Designing a nanobody against an actinomycete acyl carrier protein

The chemical problem at this site on an Actinomycetes acyl carrier protein was how to cover a mixed surface. Its helices and loops presented valines, leucines and a tryptophan among acidic, basic and amide side chains, so a binder had to bury the nonpolar groups while leaving the polar ones either water or a partner.

Target sequence: MNQAVNQVVISDKVVAVIAGMFETSPDLLEWDMRLVDDLGLDSTSALELLMRIEDETGIEFDDDTLEQRHFETVGSLVGYTLDQLKG

Starting nanobody (VHH): QVQLQESGGGLVQAGGSLRLSCAASGNISSLATMGWYRQAPGKEREFVAGIVGPEYTDYADSVKGRFTISRDNAKNTVYLQMNSLKPEDTAVYYCAVMRLASLDSDEVVVYWGQGTQVTVSS

Folding the sequences together gives this model.
Amino acid sequence: MNQAVNQVVISDKVVAVIAGMFETSPDLLEWDMRLVDDLGLDSTSALELLMRIEDETGIEFDDDTLEQRHFETVGSLVGYTLDQLKG
Amino acid sequence: QVQLQESGGGLVQAGGSLRLSCAASGNISSLATMGWYRQAPGKEREFVAGIVGPEYTDYADSVKGRFTISRDNAKNTVYLQMNSLKPEDTAVYYCAVMRLASLDSDEVVVYWGQGTQVTVSS
């Protein structure tokens, strides 16, 4: 329960940050939605997105493990953030 | 409202397998976290398995290696494959949808199905 609750909190916060940054609704996002091609992520906004997620979740991203594939979709970014909780 | 419908429960011999399904409908995001809980007679409802995002899964220690959760994101449907069943797995299994209550909170709201009975006989 406690770990599952933390995962829900983190997932929903990341989804909300993405929605807010790209001026859309969480209800309109999908896991397979591409951050670059569908939402318009670029190099400048990628840094801002990470900073906002860190601020909302309290998670500190590890630069050594963060790769371009983690920015492909809404789902991949949520997945990476959850991995930082130390599964 | 959110409606959850479980199916696939039943009576099975120890060592057997069952596959549970849960379809979610109503006013619910396709990105909602889904999972399974169970409650045996006289016991508290306990976490069994959860899936966050498309692939992030978690399991109770008592079922790890025997149960597998999966989902069909296009249908808001979650599955629980239960292998190597034991009498102690006997319970009503509940589908759950879990959401953050608000962005300013760490509170989670849980929506429950009506449950499906799983009975494992020796």

Every structure and outcome here was computed, and no affinity was measured. Numbering runs sequentially along each chain and follows no antibody scheme. A script made each variant from the best design so far, called the incumbent, and all substitutions were in the binder.

Variant 1. The substitutions p.Leu31Val and p.Pro54Tyr came together. In CDR1, Leu31 had rested against target Val15, Leu29, Glu30 and Trp31, while Pro54 in CDR2 had met target Trp31 and Gly75. The pair was predicted to be severely damaging. No reliable binding pose emerged, so there were no new contacts to read. A tyrosine may have been too large for the proline's place, but neither change was tested alone.

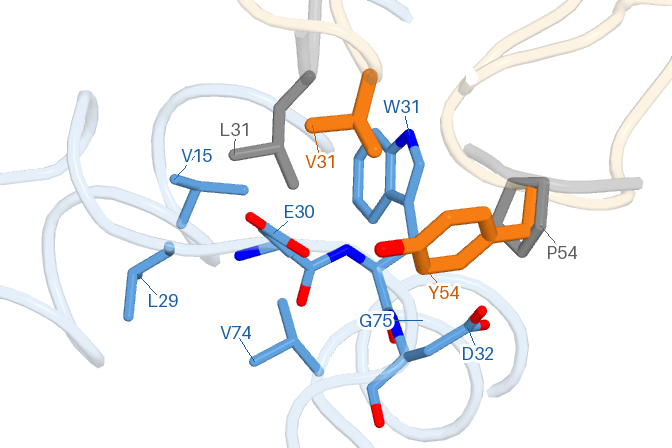
Substitutions p.Leu31Val and p.Pro54Tyr laid onto the earlier pose, with old side chains gray, new ones orange and target residues, including Val15, Trp31 and Gly75, blue. Dashes in these pictures mark polar contacts in a single prediction; only those that persist from model to model count as bonds in the text.

Variant 2. On its own, p.Leu31Thr put a smaller, polar residue where leucine had covered target Val15, Leu29, Glu30 and Trp31. This was predicted to be advantageous and became the incumbent. Thr31 kept target Glu30 and Trp31, binder Ser29 reached target Asp27, and binder Tyr56 gained a hydrogen bond to the backbone of target Gly79. Threonine's methyl and hydroxyl groups plausibly suited this partly polar loop.

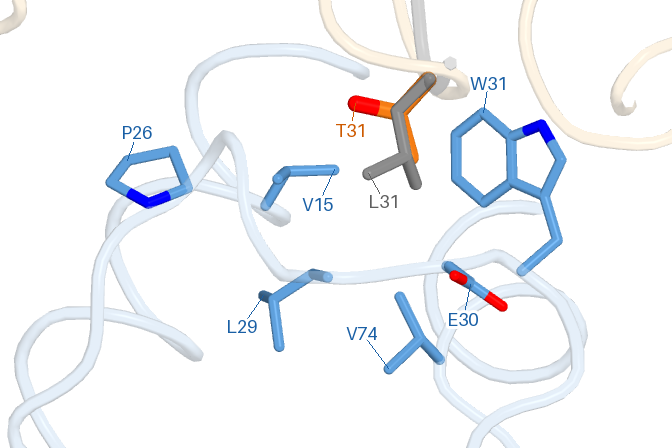
Substitution p.Leu31Thr beside target Val15, Leu29, Glu30 and Trp31.

Variant 3. Here p.Val52Gln and p.Gly53Val in CDR2 accompanied p.Leu103Arg in CDR3. Val52 had contacted target Gln7 and Val8, Gly53 had grazed target Ser11, Trp31 and Val78, and Leu103 had leaned on target Lys13 and Glu56. The combination was predicted to be damaging. Gln52 hydrogen-bonded to target Gln7 and Trp31, Val53 pressed against target Trp31 and Val78, and Arg103 only brushed target Ala16. Binder Pro54 lost target Gly75 and Val78. Either crowding in CDR2 or reduced CDR3 packing could have been responsible.

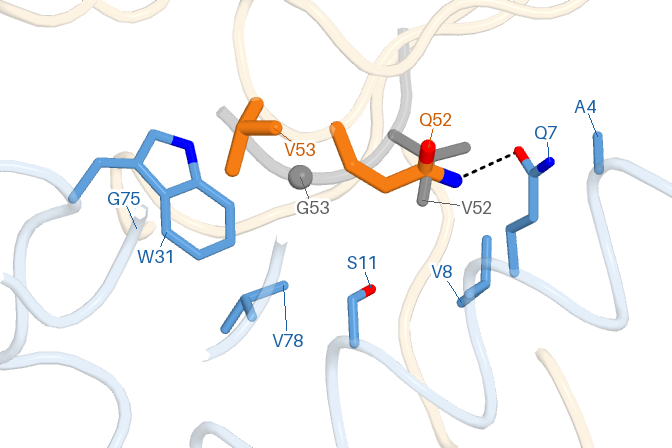
Substitutions p.Val52Gln and p.Gly53Val near target Gln7, Val8, Trp31 and Val78.

Variant 4. Three hydrophobic residues changed through p.Val52Met, p.Leu100Phe and p.Leu103Ile. Val52 had touched target Gln7 and Val8, and Leu103 target Lys13 and Glu56. Leu100 in CDR3 had lain across target Val9, Asp12 and Lys13, with a backbone hydrogen bond to that aspartate. The set was predicted to be highly damaging, and the nanobody could not be placed with confidence. Since all three stayed nonpolar, shape was the likelier problem.

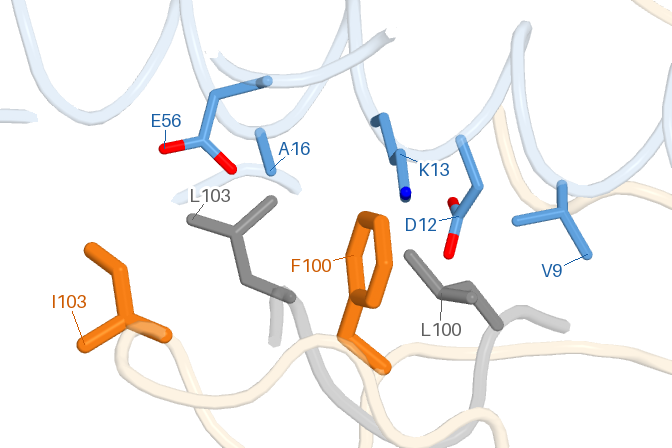
Substitutions p.Leu100Phe and p.Leu103Ile with target Val9, Asp12, Lys13 and Glu56.

Variant 5. The substitution p.Tyr56Trp enlarged a CDR2 ring that had packed against target Gly79 and Leu82 and hydrogen-bonded to target Asp83 and the Gly79 backbone. It was predicted to be tolerated, with no real gain, so the incumbent stayed. Trp56 added target Gln7 and Lys86 but gave up the bond to Gly79, while contacts in CDR1 also shifted. The gains and losses apparently cancelled.

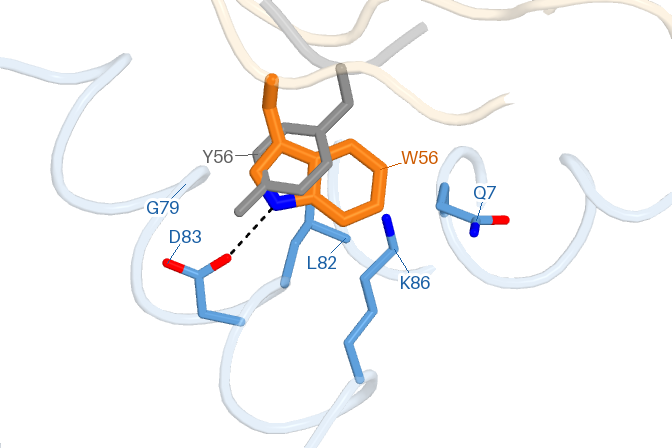
Substitution p.Tyr56Trp among target Gln7, Gly79, Leu82, Asp83 and Lys86.

Variant 6. In CDR1, p.Ser30Ala removed the hydroxyl from a residue that had only skimmed target Leu29, Glu30 and Trp31. The prediction was a tolerated, essentially neutral change, which was not kept. Ala30 remained just as peripheral, and binder Tyr56 traded its hydrogen bonds with target Gly79 and Asp83 for one with Gln7. The serine hydroxyl seemed to contribute little in this background.

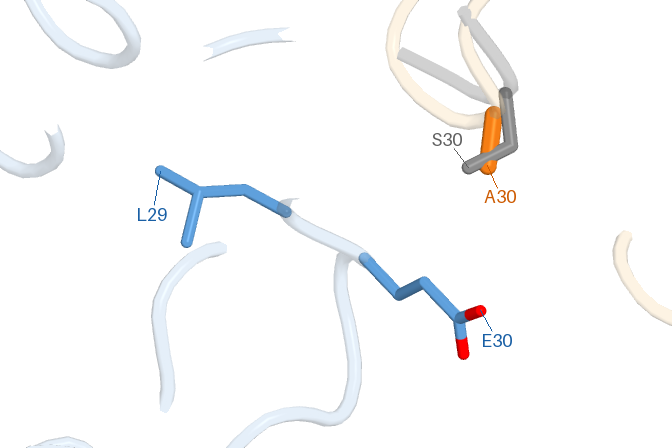
Substitution p.Ser30Ala next to target Leu29 and Glu30.

Variant 7. With p.Val52Ile, the side chain facing target Gln7 and Val8 grew by one carbon. This was predicted to be tolerated without benefit, and valine remained. Ile52 contacted target Gln7, Ser11, Trp31 and Leu82 but left Val8, and binder Pro54 lost target Gly75 and Val78. The extra bulk appeared merely to redistribute packing within CDR2.

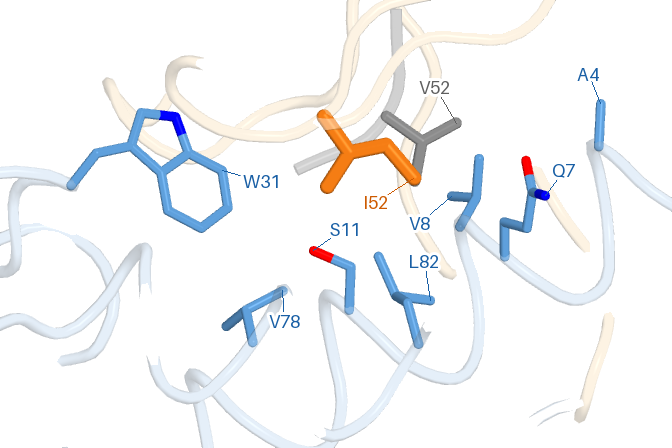
Substitution p.Val52Ile surrounded by target Gln7, Val8, Ser11, Trp31 and Leu82.

Variant 8. CDR3 received p.Arg99Leu, p.Leu103Gln and p.Asp106Arg. Arg99 had formed a salt bridge with target Asp12, and Leu103 had touched target Lys13 and Glu56. Asp106 had paired with target Lys13 while resting on Val9. Together they were predicted to be severely damaging. No dependable complex was modelled. Removing both salt bridges and placing a positive charge near the target lysine offered a reasonable explanation, though the individual effects were not separated.

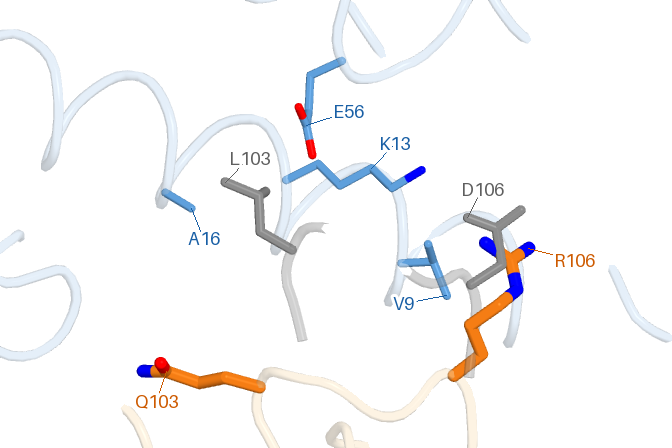
Substitutions p.Asp106Arg and p.Leu103Gln near target Val9, Lys13, Ala16 and Glu56.

Variant 9. Aromatic rings entered through p.Pro54Trp, p.Met98Tyr and p.Leu103His. Pro54 had nestled against target Trp31, Gly75 and Val78, Met98 in CDR3 against target Val8, and Leu103 against target Lys13 and Glu56. This variant was predicted to be very damaging and gave no trustworthy pose. The rings may have needed more room than the interface offered, but no contacts were available to confirm that.

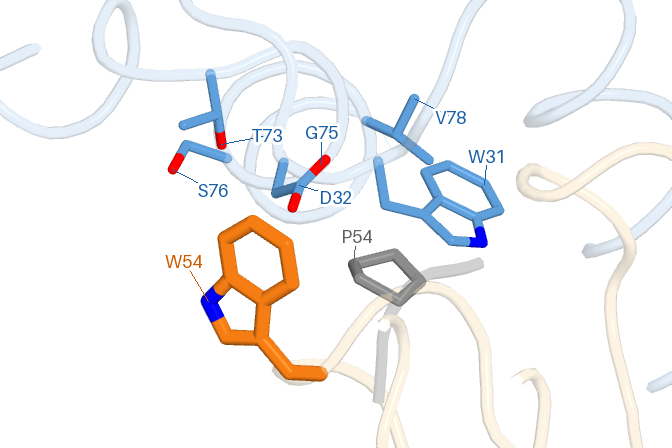
Substitution p.Pro54Trp with target Trp31, Gly75 and Val78.

Variant 10. Two CDR2 positions changed, by p.Tyr56Gln and p.Asp58Tyr. Tyr56 had lain on target Gly79 and Leu82, with hydrogen bonds to Asp83 and the Gly79 backbone, whereas Asp58 had made no lasting contact. The pair was predicted to be advantageous, and both were carried forward. Gln56 retained only target Leu82, Tyr58 settled against target Gln7, and binder framework residue Phe47 picked up target Gln3. Better coverage of the target's N-terminal region, or removal of an unpaired charge, may have outweighed the lost hydrogen bonds.

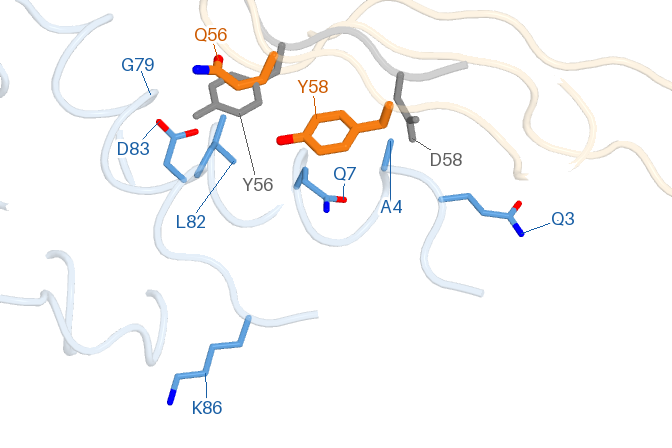
Substitutions p.Tyr56Gln and p.Asp58Tyr facing target Gln3, Gln7, Leu82 and Asp83.

Variant 11. The single substitution p.Met98Trp replaced the flexible side chain lying on target Val8. It was predicted to be strongly damaging. Trp98 kept target Val8 and added Met1, but binder Arg99 lost its salt bridge to target Asp12, and binder Phe47 came off target Ala4. The rigid indole probably fitted only by disturbing other contacts.

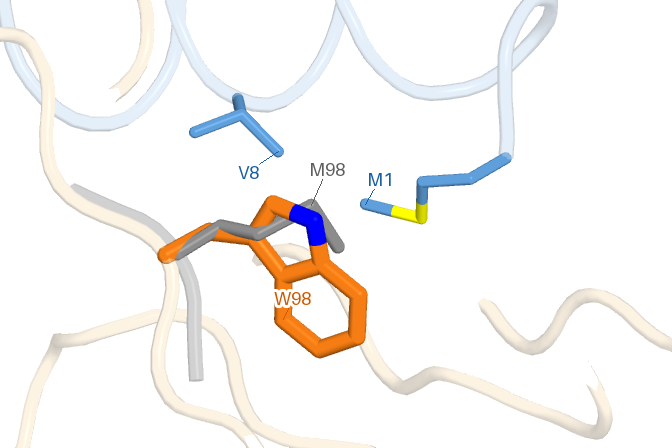
Substitution p.Met98Trp beside target Met1 and Val8.

Variant 12. This variant combined p.Pro54Thr with p.Asp106Gly. The proline had contacted target Trp31, Gly75 and Val78, and the aspartate had bridged to target Lys13. A severely damaging effect was predicted. Thr54 found no stable partner, Gly106 scarcely reached target Val9, binder Val52 lost target Gln7 and Val8, and binder Val108 lost target Val5. Two loops seemed to have loosened at once, so the cost could not be assigned to either substitution.

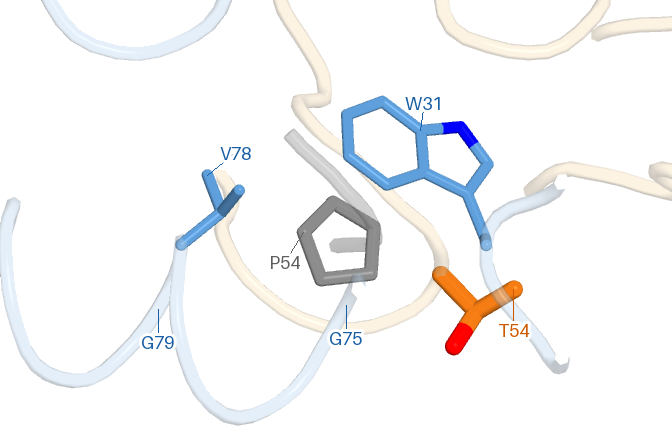
Substitution p.Pro54Thr near target Trp31, Gly75, Val78 and Gly79.

Variant 13. Next, p.Thr31Val was paired with p.Pro54Leu. Thr31 had touched target Val15 and Trp31, and Pro54 target Trp31, Gly75 and Val78. These were predicted to be highly damaging, and no convincing pose resulted. Leucine preserved hydrophobicity but lacked proline's backbone constraint, which may have mattered. Binder Val31 appeared only alongside a Pro54 replacement, so its own effect remained unknown.

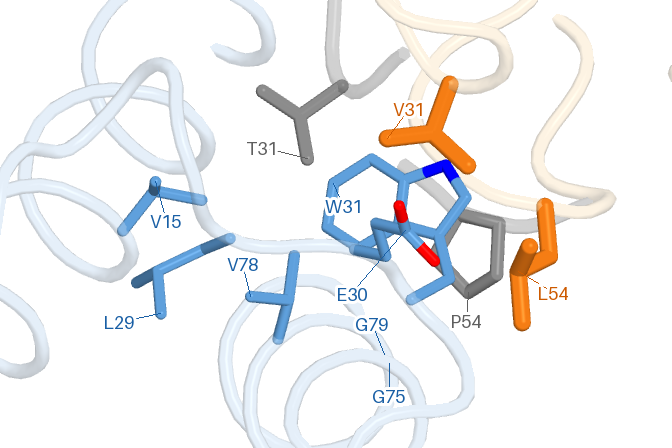
Substitutions p.Thr31Val and p.Pro54Leu laid onto the earlier pose, with target Val15, Trp31, Gly75 and Val78.

Variant 14. The substitutions were p.Ser29Thr, p.Gly53Glu and p.Pro54Ala. Ser29 in CDR1 had lightly touched target Pro26 and Asp27, and Gly53 had grazed target Ser11, Trp31, Val78 and Leu82. Pro54 had sat against target Trp31, Gly75 and Val78. The trio was predicted to be very damaging, with the binding geometry left uncertain. A carboxylate in largely nonpolar surroundings and the loss of the proline ring were both plausible causes.

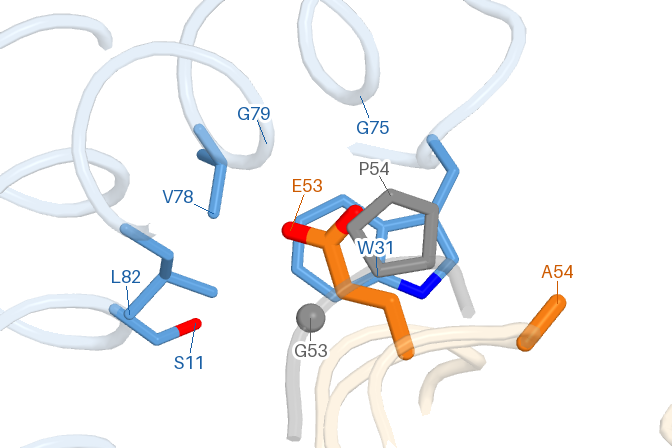
Substitutions p.Pro54Ala and p.Gly53Glu among target Ser11, Trp31, Val78 and Leu82.

Variant 15. By itself, p.Gly53Arg added a long, charged side chain where glycine had just reached target Ser11, Trp31, Val78 and Leu82. It was predicted to be severely damaging. Arg53 lay against target Trp31 and Gly79, but binder Val52 lost target Gln7 and Val8, and binder Phe47 lost target Gln3. Glycine's small size or backbone freedom probably allowed its neighbours to seat properly.

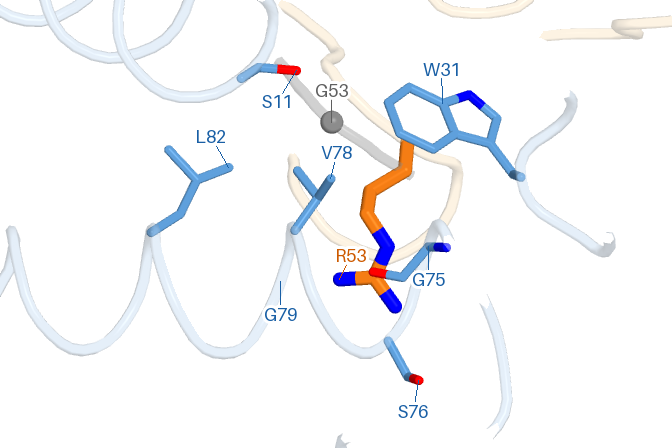
Substitution p.Gly53Arg with target Ser11, Trp31, Val78, Gly79 and Leu82.

Variant 16. With p.Tyr58Trp, a larger aromatic replaced the tyrosine resting on target Gln7. The change was predicted to be strongly damaging. Trp58 still met target Gln7 and CDR1 gained contacts, yet binder Val52 left target Gln7 and Val8, and binder Pro54 left target Trp31. Accommodating the indole may have shifted the rest of CDR2.

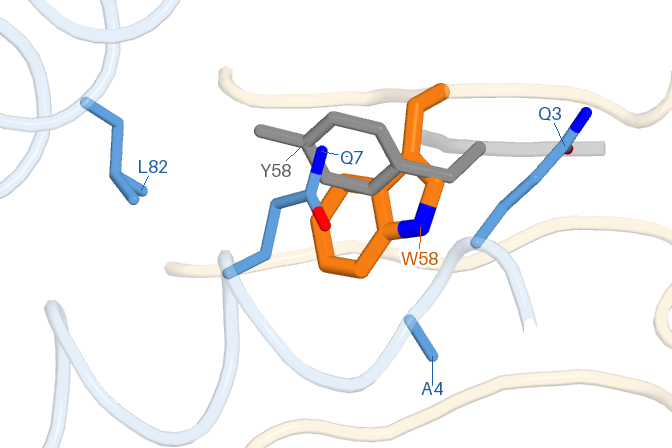
Substitution p.Tyr58Trp beside target Gln3, Ala4, Gln7 and Leu82.

Variant 17. Here p.Thr33Ser in CDR1 joined p.Val108Leu and p.Val110Tyr in CDR3. Thr33 had contacted target Val8, Val108 had covered target Val5 and Val8, and Val110 had lacked a consistent partner. The combination was predicted to be advantageous, and all three were kept. Ser33 and Leu108 held the same partners as before, while Tyr110 only brushed target Val5. A snugger fit around the target valines was possible, but the contacts did not explain the gain.

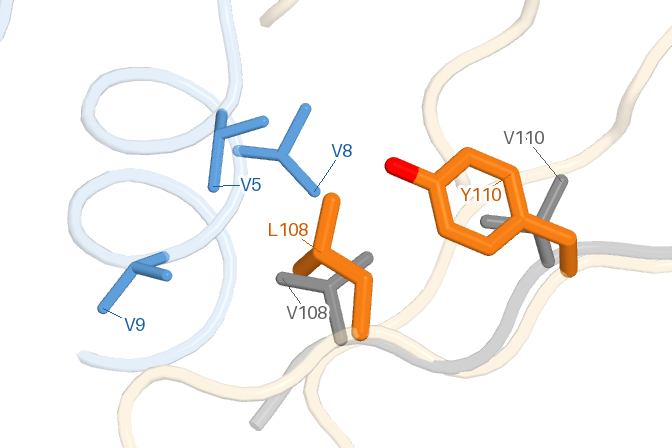
Substitutions p.Val108Leu and p.Val110Tyr along target Val5, Val8 and Val9.

The best design overall was variant 17, carrying p.Leu31Thr, p.Thr33Ser, p.Tyr56Gln, p.Asp58Tyr, p.Val108Leu and p.Val110Tyr. It was predicted to be far better than the starting nanobody, and its interface was modelled with confidence.

Final sequence: QVQLQESGGGLVQAGGSLRLSCAASGNISSTASMGWYRQAPGKEREFVAGIVGPEQTYYADSVKGRFTISRDNAKNTVYLQMNSLKPEDTAVYYCAVMRLASLDSDELVYYWGQGTQVTVSS

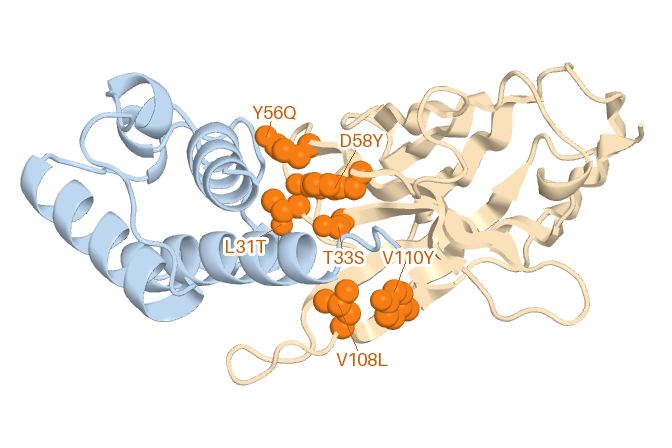
The whole final complex, with the target pale blue, the binder pale orange and side chains that differ from the start as orange spheres.

The predictions favored a compact CDR2 against target Gln7, Trp31, Gly75, Val78 and Leu82. That meant valine or isoleucine at binder position 52, glycine at 53 and proline at 54, although the proline was only ever replaced in combinations. Gln56 and Tyr58 were favored as a pair, and in CDR1 threonine was preferred to leucine at position 31, beside target Glu30 and Trp31.

Along the target's first helix, the predictions favored moderately sized nonpolar side chains bordered by complementary charges. Binder Met98 and Leu108, with the small Ser33, covered target Val8, while binder Leu100 and Leu103 spanned target Val9 to Ala16. Binder Arg99 paired with target Asp12 and Asp27, and binder Asp106 with target Lys13, though support for these leucines and charges came from grouped substitutions. The clearest things to avoid were tryptophan at binder position 58 or 98 and arginine at 53, each of which touched the target in the models while established contacts elsewhere fell away.